The target is a sulfhydryl oxidase from a basidiomycete fungus, a type of enzyme that forms disulfide bonds.

Target sequence: MTLGPDGKPCKACSGFQAWTKQVRRETGSQEANKRSKVETSGQTIVEDQADCPADSSRLGRHTWTLLHTIGAYYPAERPSQAHQDSVRQLIGSLAKIYPCPPCASHLQEYISRFPPKTENRSQLERWLCDAHNDVNRRLGKDIFDCSLVSQRWRDGWEDGHCD

The binder is a nanobody, starting from this sequence: QVQLQESGGGLVQPGGSLRLSCAASGLTSSEYAMSWYRQAPGKERELVATTSPDGDYTQYADSVKGRFTISRDNAKNTVSLQMNSLKPEDTAVYYCNLFLKEGGSFSDYWGQGTQVTVSS

Folding the sequences together gives this model.
Amino acid sequence: MTLGPDGKPCKACSGFQAWTKQVRRETGSQEANKRSKVETSGQTIVEDQADCPADSSRLGRHTWTLLHTIGAYYPAERPSQAHQDSVRQLIGSLAKIYPCPPCASHLQEYISRFPPKTENRSQLERWLCDAHNDVNRRLGKDIFDCSLVSQRWRDGWEDGHCD
Amino acid sequence: QVQLQESGGGLVQPGGSLRLSCAASGLTSSEYAMSWYRQAPGKERELVATTSPDGDYTQYADSVKGRFTISRDNAKNTVSLQMNSLKPEDTAVYYCNLFLKEGGSFSDYWGQGTQVTVSS
């Protein structure tokens, strides 16, 4: 079991269901009931994740959204050396400090095997997609077809539903 | 199926040198990283050195930097680990690892391990 702040179970390390069961056993249902009551006090109900600490699933989705969006806005050709260095530093630092030690270790291993490709947008987008698929494989999720990375993260789908 | 053939382990005195080699066969893609790991008795397996598919990036454990050199020959699908200035704490079983990227999937392959013993 991976531990988070103050020795409590690491919410960011566990799947939502596994983390919720563990926390309920350790902290009791009174705290959960109090939070639910406050959240229903007359405002449109904010989703159970909108004003609460992220679990591993939500943290991962937002992290990948940020990374893929950085890739989508990366210069198509001839990025400056400073920009290339900044992306490499970002990815390297993320691998060191991501608040899930097993996740961080896996990304460090991946980077040591396949360093980020920063020479142009197409290379960076593909590198991010492949790295994402290594995580998908480790989590038992479906593999994304990286030939579609530009539709998913930059251009929108060809059927126009992102317009 | 991917197969790894390791060679080069043995007994050596402190300060000596040894060269490990690992040849891969049955590869279905050129996109693979090769690495050396080691495991001493009672300890966890640790990364020693790794090299990227085209060989232009290498990484070493802090404990071996300056003493060990990883290299690969892609024409022969072979990775080598030159180990110089060997110390008793380098005693371990050394494992070749091949991490293959193929059509969006990833697979690890491991050698059976070769013993390196550094003692007077």
């Amino acid at each position: 079991m991976t531990l988070g702040p103050d020795g409590k179970p690491c919410k960011a390390c566990s799947g939502f269901q596994a983390w919720t069961k563990q926390v309920r056993r350790e902290t009791g249902s009174q705290e959960a009931n109090k939070r639910s009551k406050v959240e229903t006090s007359g405002q449109t109900i904010v989703e159970d994740q909108a004003d609460c600490p992220a679990d591993s699933s939500r943290l991962g989705r937002h992290t990948w959204t940020l990374l893929h969006t950085i890739g989508a806005y990366y210069p198509a050709e001839r990025p400056s050396q400073a920009h290339q260095d900044s992306v490499r530093q970002l990815i390297g630092s993320l691998a060191k400090i991501y608040p899930c030690p097993p996740c961080a270790s896996h990304l460090q291993e991946y980077i040591s095997r396949f360093p980020p490709k920063t020479e142009n947008r197409s290379q960076l987008e593909r590198w991010l997609c492949d790295a994402h698929n290594d995580v998908n494989r480790r989590l038992g999720k479906d593999i994304f077809d990286c030939s579609l990375v530009s539709q998913r993260w930059r251009d929108g789908w060809e059927d126009g539903h992102c317009d | 199926q991917v197969q790894l053939q390791e060679s080069g382990g043995g007994l050596v005195q402190p300060g000596g040198s040894l060269r490990l080699s690992c040849a891969a066969s049955g590869l279905t893609s050129s996109e693979y990283a090769m690495s050396w790991y080691r495991q001493a008795p009672g300890k966890e397996r640790e990364l020693v050195a790794t090299t990227s598919p085209d060989g232009d990036y290498t990484q070493y454990a802090d404990s071996v930097k300056g003493r060990f050199t990883i290299s690969r020959d892609n024409a022969k699908n072979t990775v080598s680990l030159q180990m110089n200035s060997l110390k008793p704490e380098d005693t371990a079983v050394y494992y070749c690892n091949l991490f293959l990227k193929e059509g969006g999937s990833f697979s690890d392959y491991w050698g059976q391990g070769t013993q390196v013993t550094v003692s007077s």

Residues are numbered sequentially along each chain, not by an antibody scheme. The site on the target includes a helix carrying Y110, S112 and R113, the following loop with F114 and P115, and a helical stretch with D130, N133, D134 and R137. The nanobody's CDR2 lies around S112 and P115, while CDR3 spans from R113 to R137.

Every structure and outcome here is a computed prediction, and none has been measured. Each design is made from the template, the best design so far, and compared with it. Substitutions are carried forward only when a design becomes the template.

## Design 1: S52→M

Q: What happens with S52→M in the binder's CDR2?

A: The design ranks far worse. Serine only grazes the target's R113 and P115, and methionine leaves no reliable binding pose. The long side chain may not fit here.

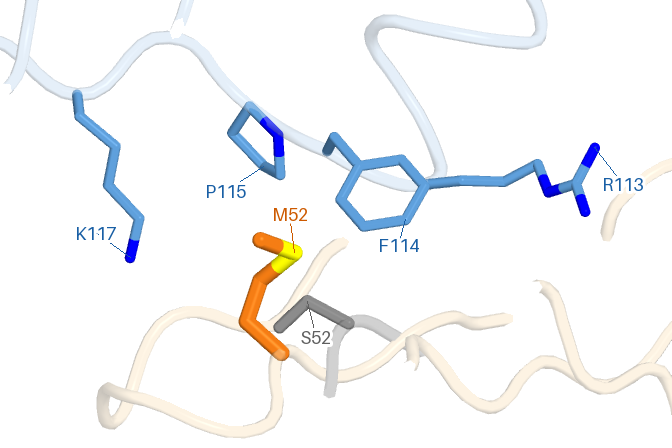
S52→M near target R113, F114, P115 and K117, with the old side chain gray, the new one orange and the target blue. These views use one predicted model apiece and draw its polar contacts as dashes; the text goes by what most predictions agree on, which may be fewer bonds.

## Design 2: S52→F

Q: How does S52→F fare at the same position?

A: It also ranks far lower. The complex cannot be modelled with confidence once a ring replaces the serine, which again suggests limited room beside target R113 and P115.

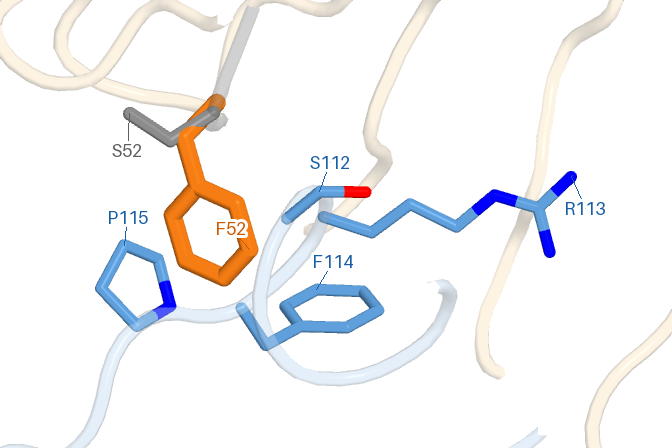
S52→F laid onto the earlier design's pose, with target S112, R113, F114 and P115.

## Design 3: T50→V

Q: What does T50→V do in CDR2?

A: It ranks better and becomes the template. Threonine rests against target S112, while valine rests against both S112 and R113. The two are nearly the same shape, with a methyl in place of a hydroxyl, so slightly more nonpolar contact is a possible reason.

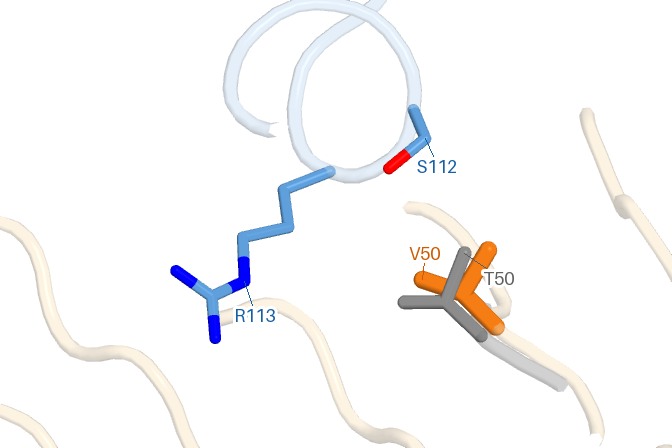
T50→V with target S112 and R113.

## Design 4: Q59→T

Q: What about Q59→T, further along CDR2?

A: This is predicted to stabilize the complex, and the design becomes the template. Both glutamine and the shorter threonine merely brush target S112, so the contacts do not explain the gain.

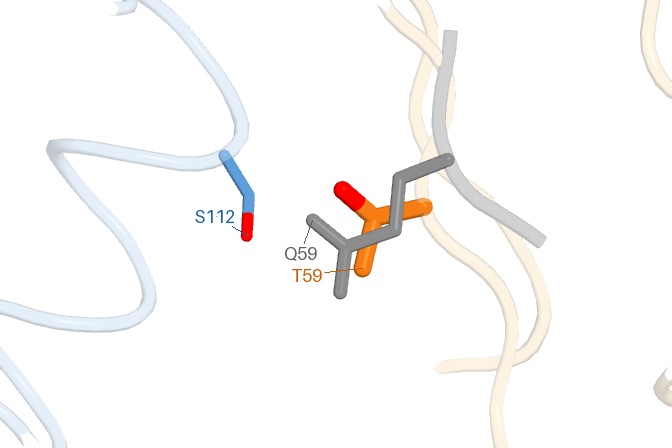
Q59→T with target S112.

## Design 5: F99→L

Q: How does F99→L in CDR3 compare?

A: It ranks much worse. Phenylalanine lies against target R113 and F114, and leucine yields no dependable pose. A flat ring suits both arginine and aromatic neighbors, and a smaller, branched side chain probably cannot match that fit.

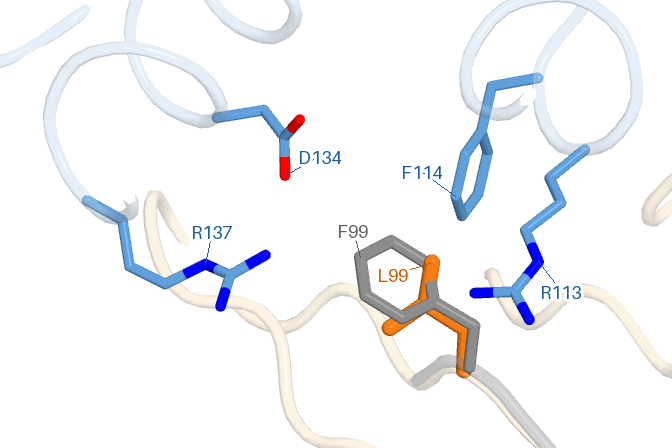
F99→L with target R113, F114, D134 and R137.

## Design 6: A33→R

Q: What follows from A33→R in CDR1?

A: The design ranks far lower. Alanine sits against target R113, and with arginine the pose becomes uncertain. Crowding and repulsion between positive charges are both plausible causes.

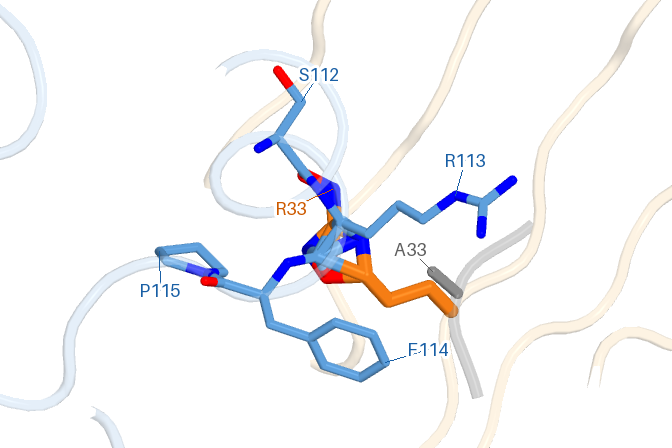
A33→R with target S112, R113, F114 and P115.

## Design 7: D108→N

Q: What is the effect of D108→N in CDR3?

A: The ranking is about level, and the template keeps D108. Aspartate forms a salt bridge with target R113, whereas neutral asparagine hardly reaches it. The binder's N97 also loses its hydrogen bond to R113. These polar links apparently count for little here.

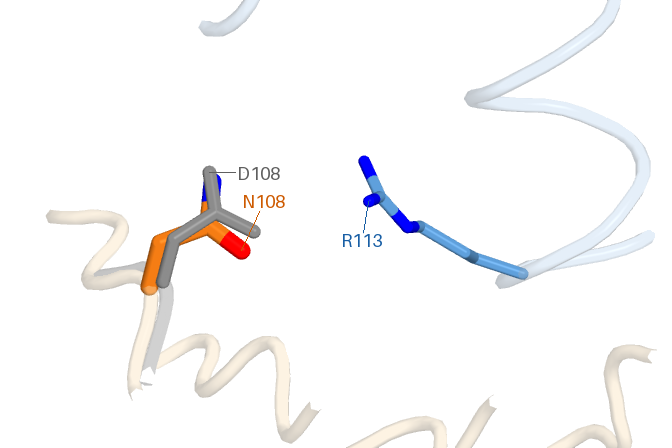
D108→N with target R113.

## Design 8: V50→P

Q: Where does V50→P land?

A: It ranks worse. Proline meets target S112 and R113 as valine does, and the binder even adds contacts from A33 to target F114 and from Y57 to S112. The cost may lie within the nanobody, since proline restricts the backbone and cannot donate a backbone hydrogen bond.

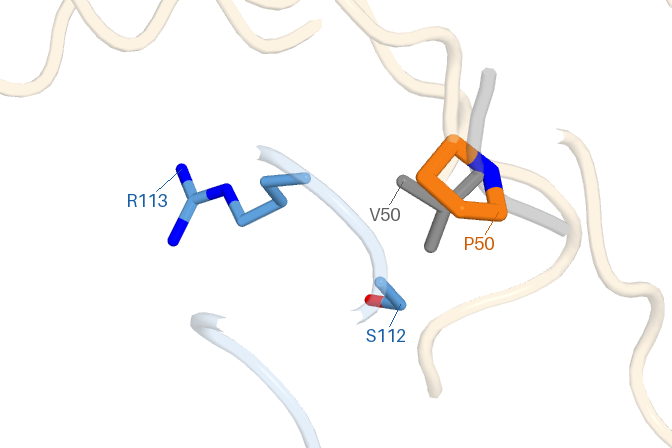
V50→P with target S112 and R113.

## Design 9: F99→W

Q: What does F99→W do in CDR3?

A: It is predicted to destabilize the complex greatly. Phenylalanine's packing on target R113 and F114 gives way to an uncertain pose. With leucine faring poorly too, this spot seems to need a ring of the right size.

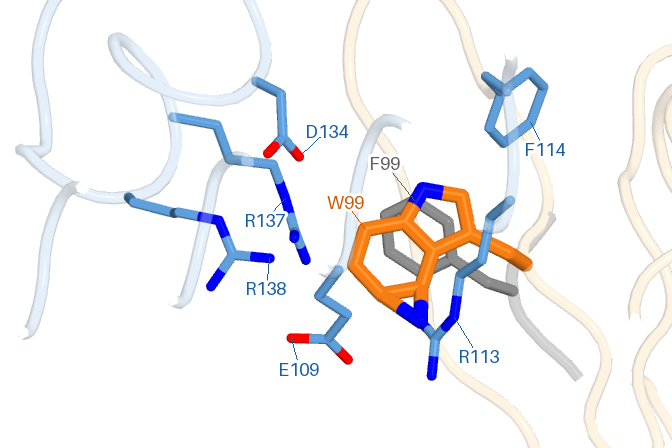
F99→W with target E109, R113, F114, D134, R137 and R138.

## Design 10: V50→T

Q: How does the reversal V50→T fare?

A: It ranks about the same, and valine stays. Threonine now touches both target S112 and R113, and the binder's Y57 gains contact with S112. Valine's earlier advantage does not recur with T59 present, so their shared shape may matter more than polarity.

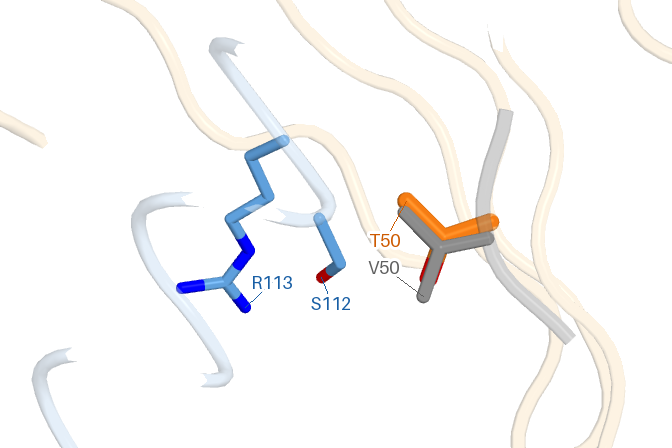
V50→T with target S112 and R113.

## Design 11: K101→R and S105→D

Q: What happens when CDR3 takes both K101→R and S105→D?

A: The pair ranks far worse. In the template, K101 leans on target F114 and forms a salt bridge with D130, while S105 has no lasting target contact. The variant has no trustworthy pose, and the loss cannot be assigned to either substitution.

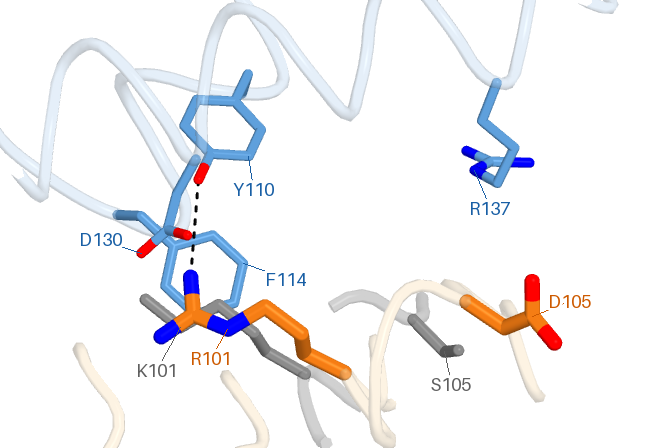
K101→R and S105→D with target Y110, F114, D130 and R137.

## Design 12: F106→L

Q: What about F106→L in CDR3?

A: It ranks much lower. Phenylalanine nestles among target Y110, D130, N133, D134 and R137, and leucine produces no credible pose. Although leucine is hydrophobic, it probably covers too little of this broad patch.

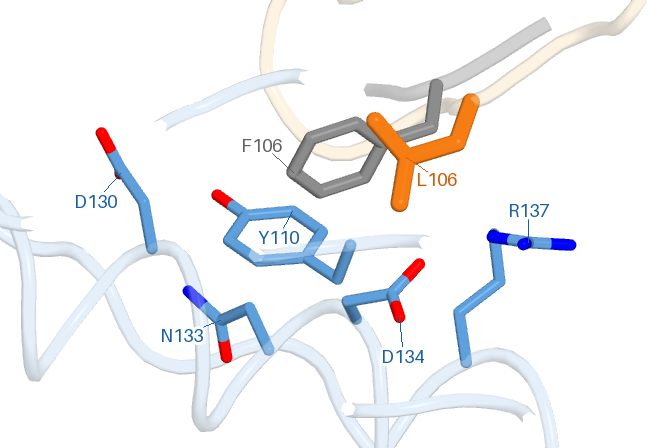
F106→L with target Y110, D130, N133, D134 and R137.

## Design 13: S52→N and G104→N

Q: What comes of S52→N in CDR2 together with G104→N in CDR3?

A: The design ranks far better and becomes the template. N52 rests on target P115, as serine does in the preceding template. G104 only skims target I143, but N104 hydrogen-bonds to R126 and to the backbone of C146, makes a backbone hydrogen bond with N133, and lies against D145 and C146.

Nearby, the binder's G103 gains a backbone hydrogen bond to target R126, and S105 settles on I143. Less favorably, the binder's F106 loses contact with N133, and K101 comes close to the like-charged R126.

Asparagine's amide both donates and accepts hydrogen bonds, which suits this polar surface. The new contacts suggest N104 as the main contributor, but neither substitution is tested alone.

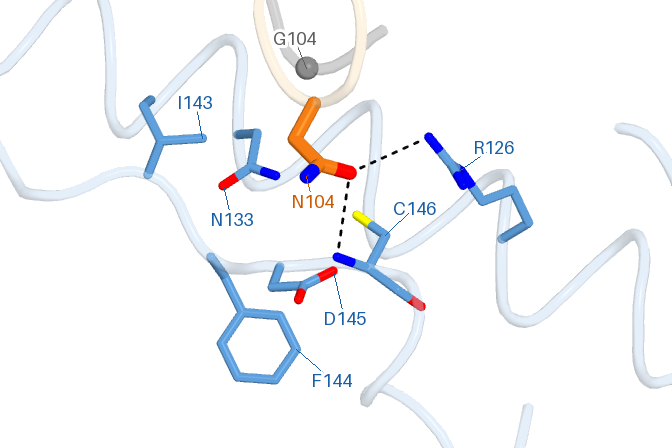
G104→N with target R126, N133, I143, F144, D145 and C146.

## Design 14: P53→D

Q: How does P53→D in CDR2 compare?

A: It ranks lower. Aspartate keeps proline's contact with target F114, adds a hydrogen bond between its backbone and that of R113, and forms a salt bridge with K117, as does the binder's D54. These gains do not explain the drop. Perhaps proline's rigidity and nonpolar ring are worth more.

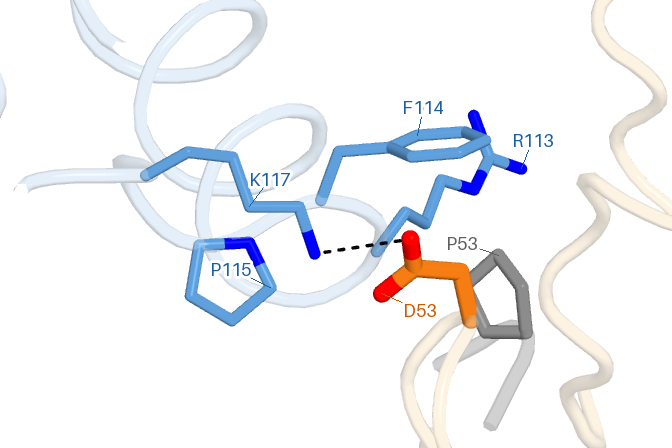
P53→D with target R113, F114, P115 and K117.

## Design 15: V50→T

Q: What does V50→T do with N52 and N104 in place?

A: The ranking is again essentially unchanged, and valine stays. Both residues sit against target S112 and R113, consistent with a position that accepts either small, branched side chain.

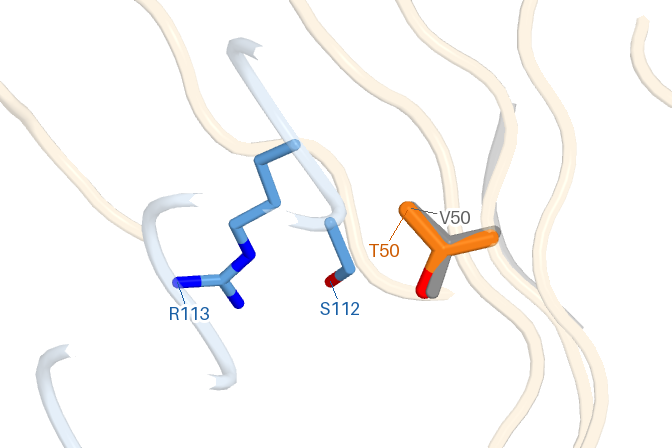
V50→T with target S112 and R113.

## Design 16: F106→N

Q: What is the effect of F106→N in CDR3?

A: It is predicted to destabilize the complex substantially. Asparagine keeps the backbone hydrogen bond and packing with target R137, and adds hydrogen bonds to D134 and R137. However, the ring's packing on Y110, F114, D130 and D134 disappears.

Elsewhere, the binder's K101 moves away from target R126 and onto F114, and framework Y37 loses a hydrogen bond to target E109. As with leucine, the missing aromatic surface is the likely cost.

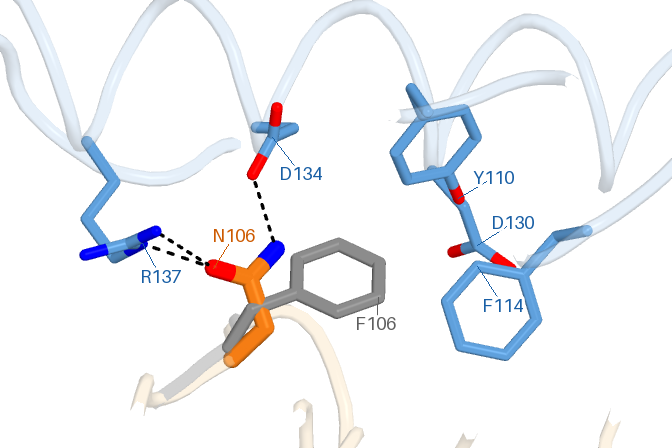
F106→N with target Y110, F114, D130, D134 and R137.

## Design 17: V50→A and Y57→L

Q: How do V50→A and Y57→L fare together in CDR2?

A: They rank far worse. Alanine scarcely reaches target S112 and R113, where valine packs, while leucine keeps tyrosine's contact with P115. The binder's F106 also loses its packing on R137. Shrinking both side chains may loosen the interface, though their separate effects are unknown.

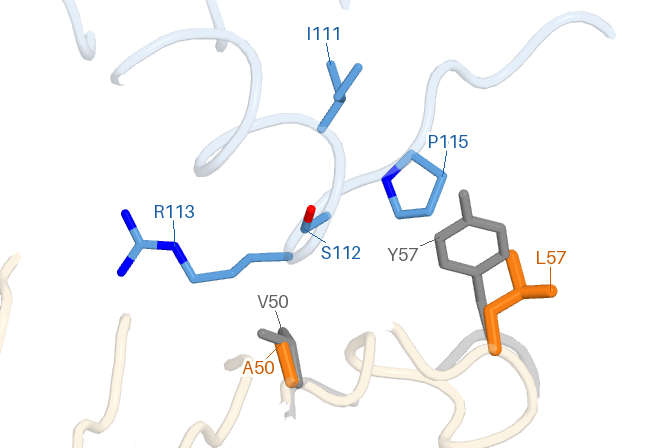
V50→A and Y57→L with target I111, S112, R113 and P115.

## Design 18: A33→D and F99→L

Q: What results from A33→D in CDR1 combined with F99→L in CDR3?

A: The design ranks much lower. In the template, A33 touches target R113, and F99 lies against Y110, R113 and F114. The variant cannot be placed reliably. F99→L alone already fares badly in an earlier template, so this says little about aspartate at 33.

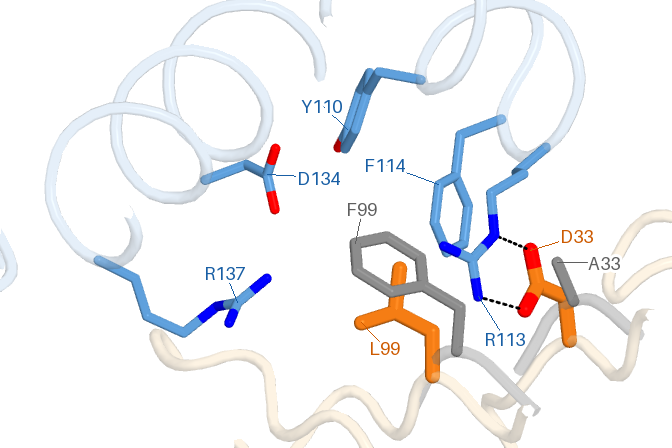
A33→D and F99→L with target Y110, R113, F114, D134 and R137.

## The final design

The best overall is design 13, which carries T50→V, S52→N, Q59→T and G104→N. It ranks far better than the start, and its interface is predicted with confidence.

Final sequence: QVQLQESGGGLVQPGGSLRLSCAASGLTSSEYAMSWYRQAPGKERELVAVTNPDGDYTTYADSVKGRFTISRDNAKNTVSLQMNSLKPEDTAVYYCNLFLKEGNSFSDYWGQGTQVTVSS

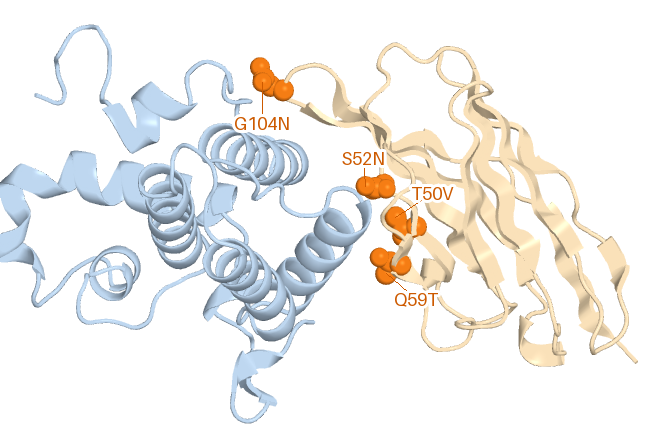
The whole final complex, with the target pale blue, the binder pale orange and side chains that differ from the start as orange spheres.

## What this target wants

The predictions favor phenylalanine at two CDR3 positions: F99 against target Y110, R113 and F114, and F106 across Y110, F114, D130, D134 and R137. They also favor N104, hydrogen-bonding around target R126, N133 and C146, though its support comes jointly with N52.

Along target S112 to P115, compact binder residues are preferred: alanine at 33, valine or threonine at 50, serine or asparagine at 52, proline at 53 and threonine at 59. The binder's Y37, N97 and D108 make polar links to target R113, but D108's charge appears dispensable where tested. K101 pairs with target D130 and Y57 rests on P115, though neither is varied alone.

The predictions argue against replacing either phenylalanine, placing bulky residues at 52, or using arginine at 33, proline at 50 or aspartate at 53. Extra hydrogen bonds and salt bridges are not predicted to pay off when they come at the expense of a well-seated ring.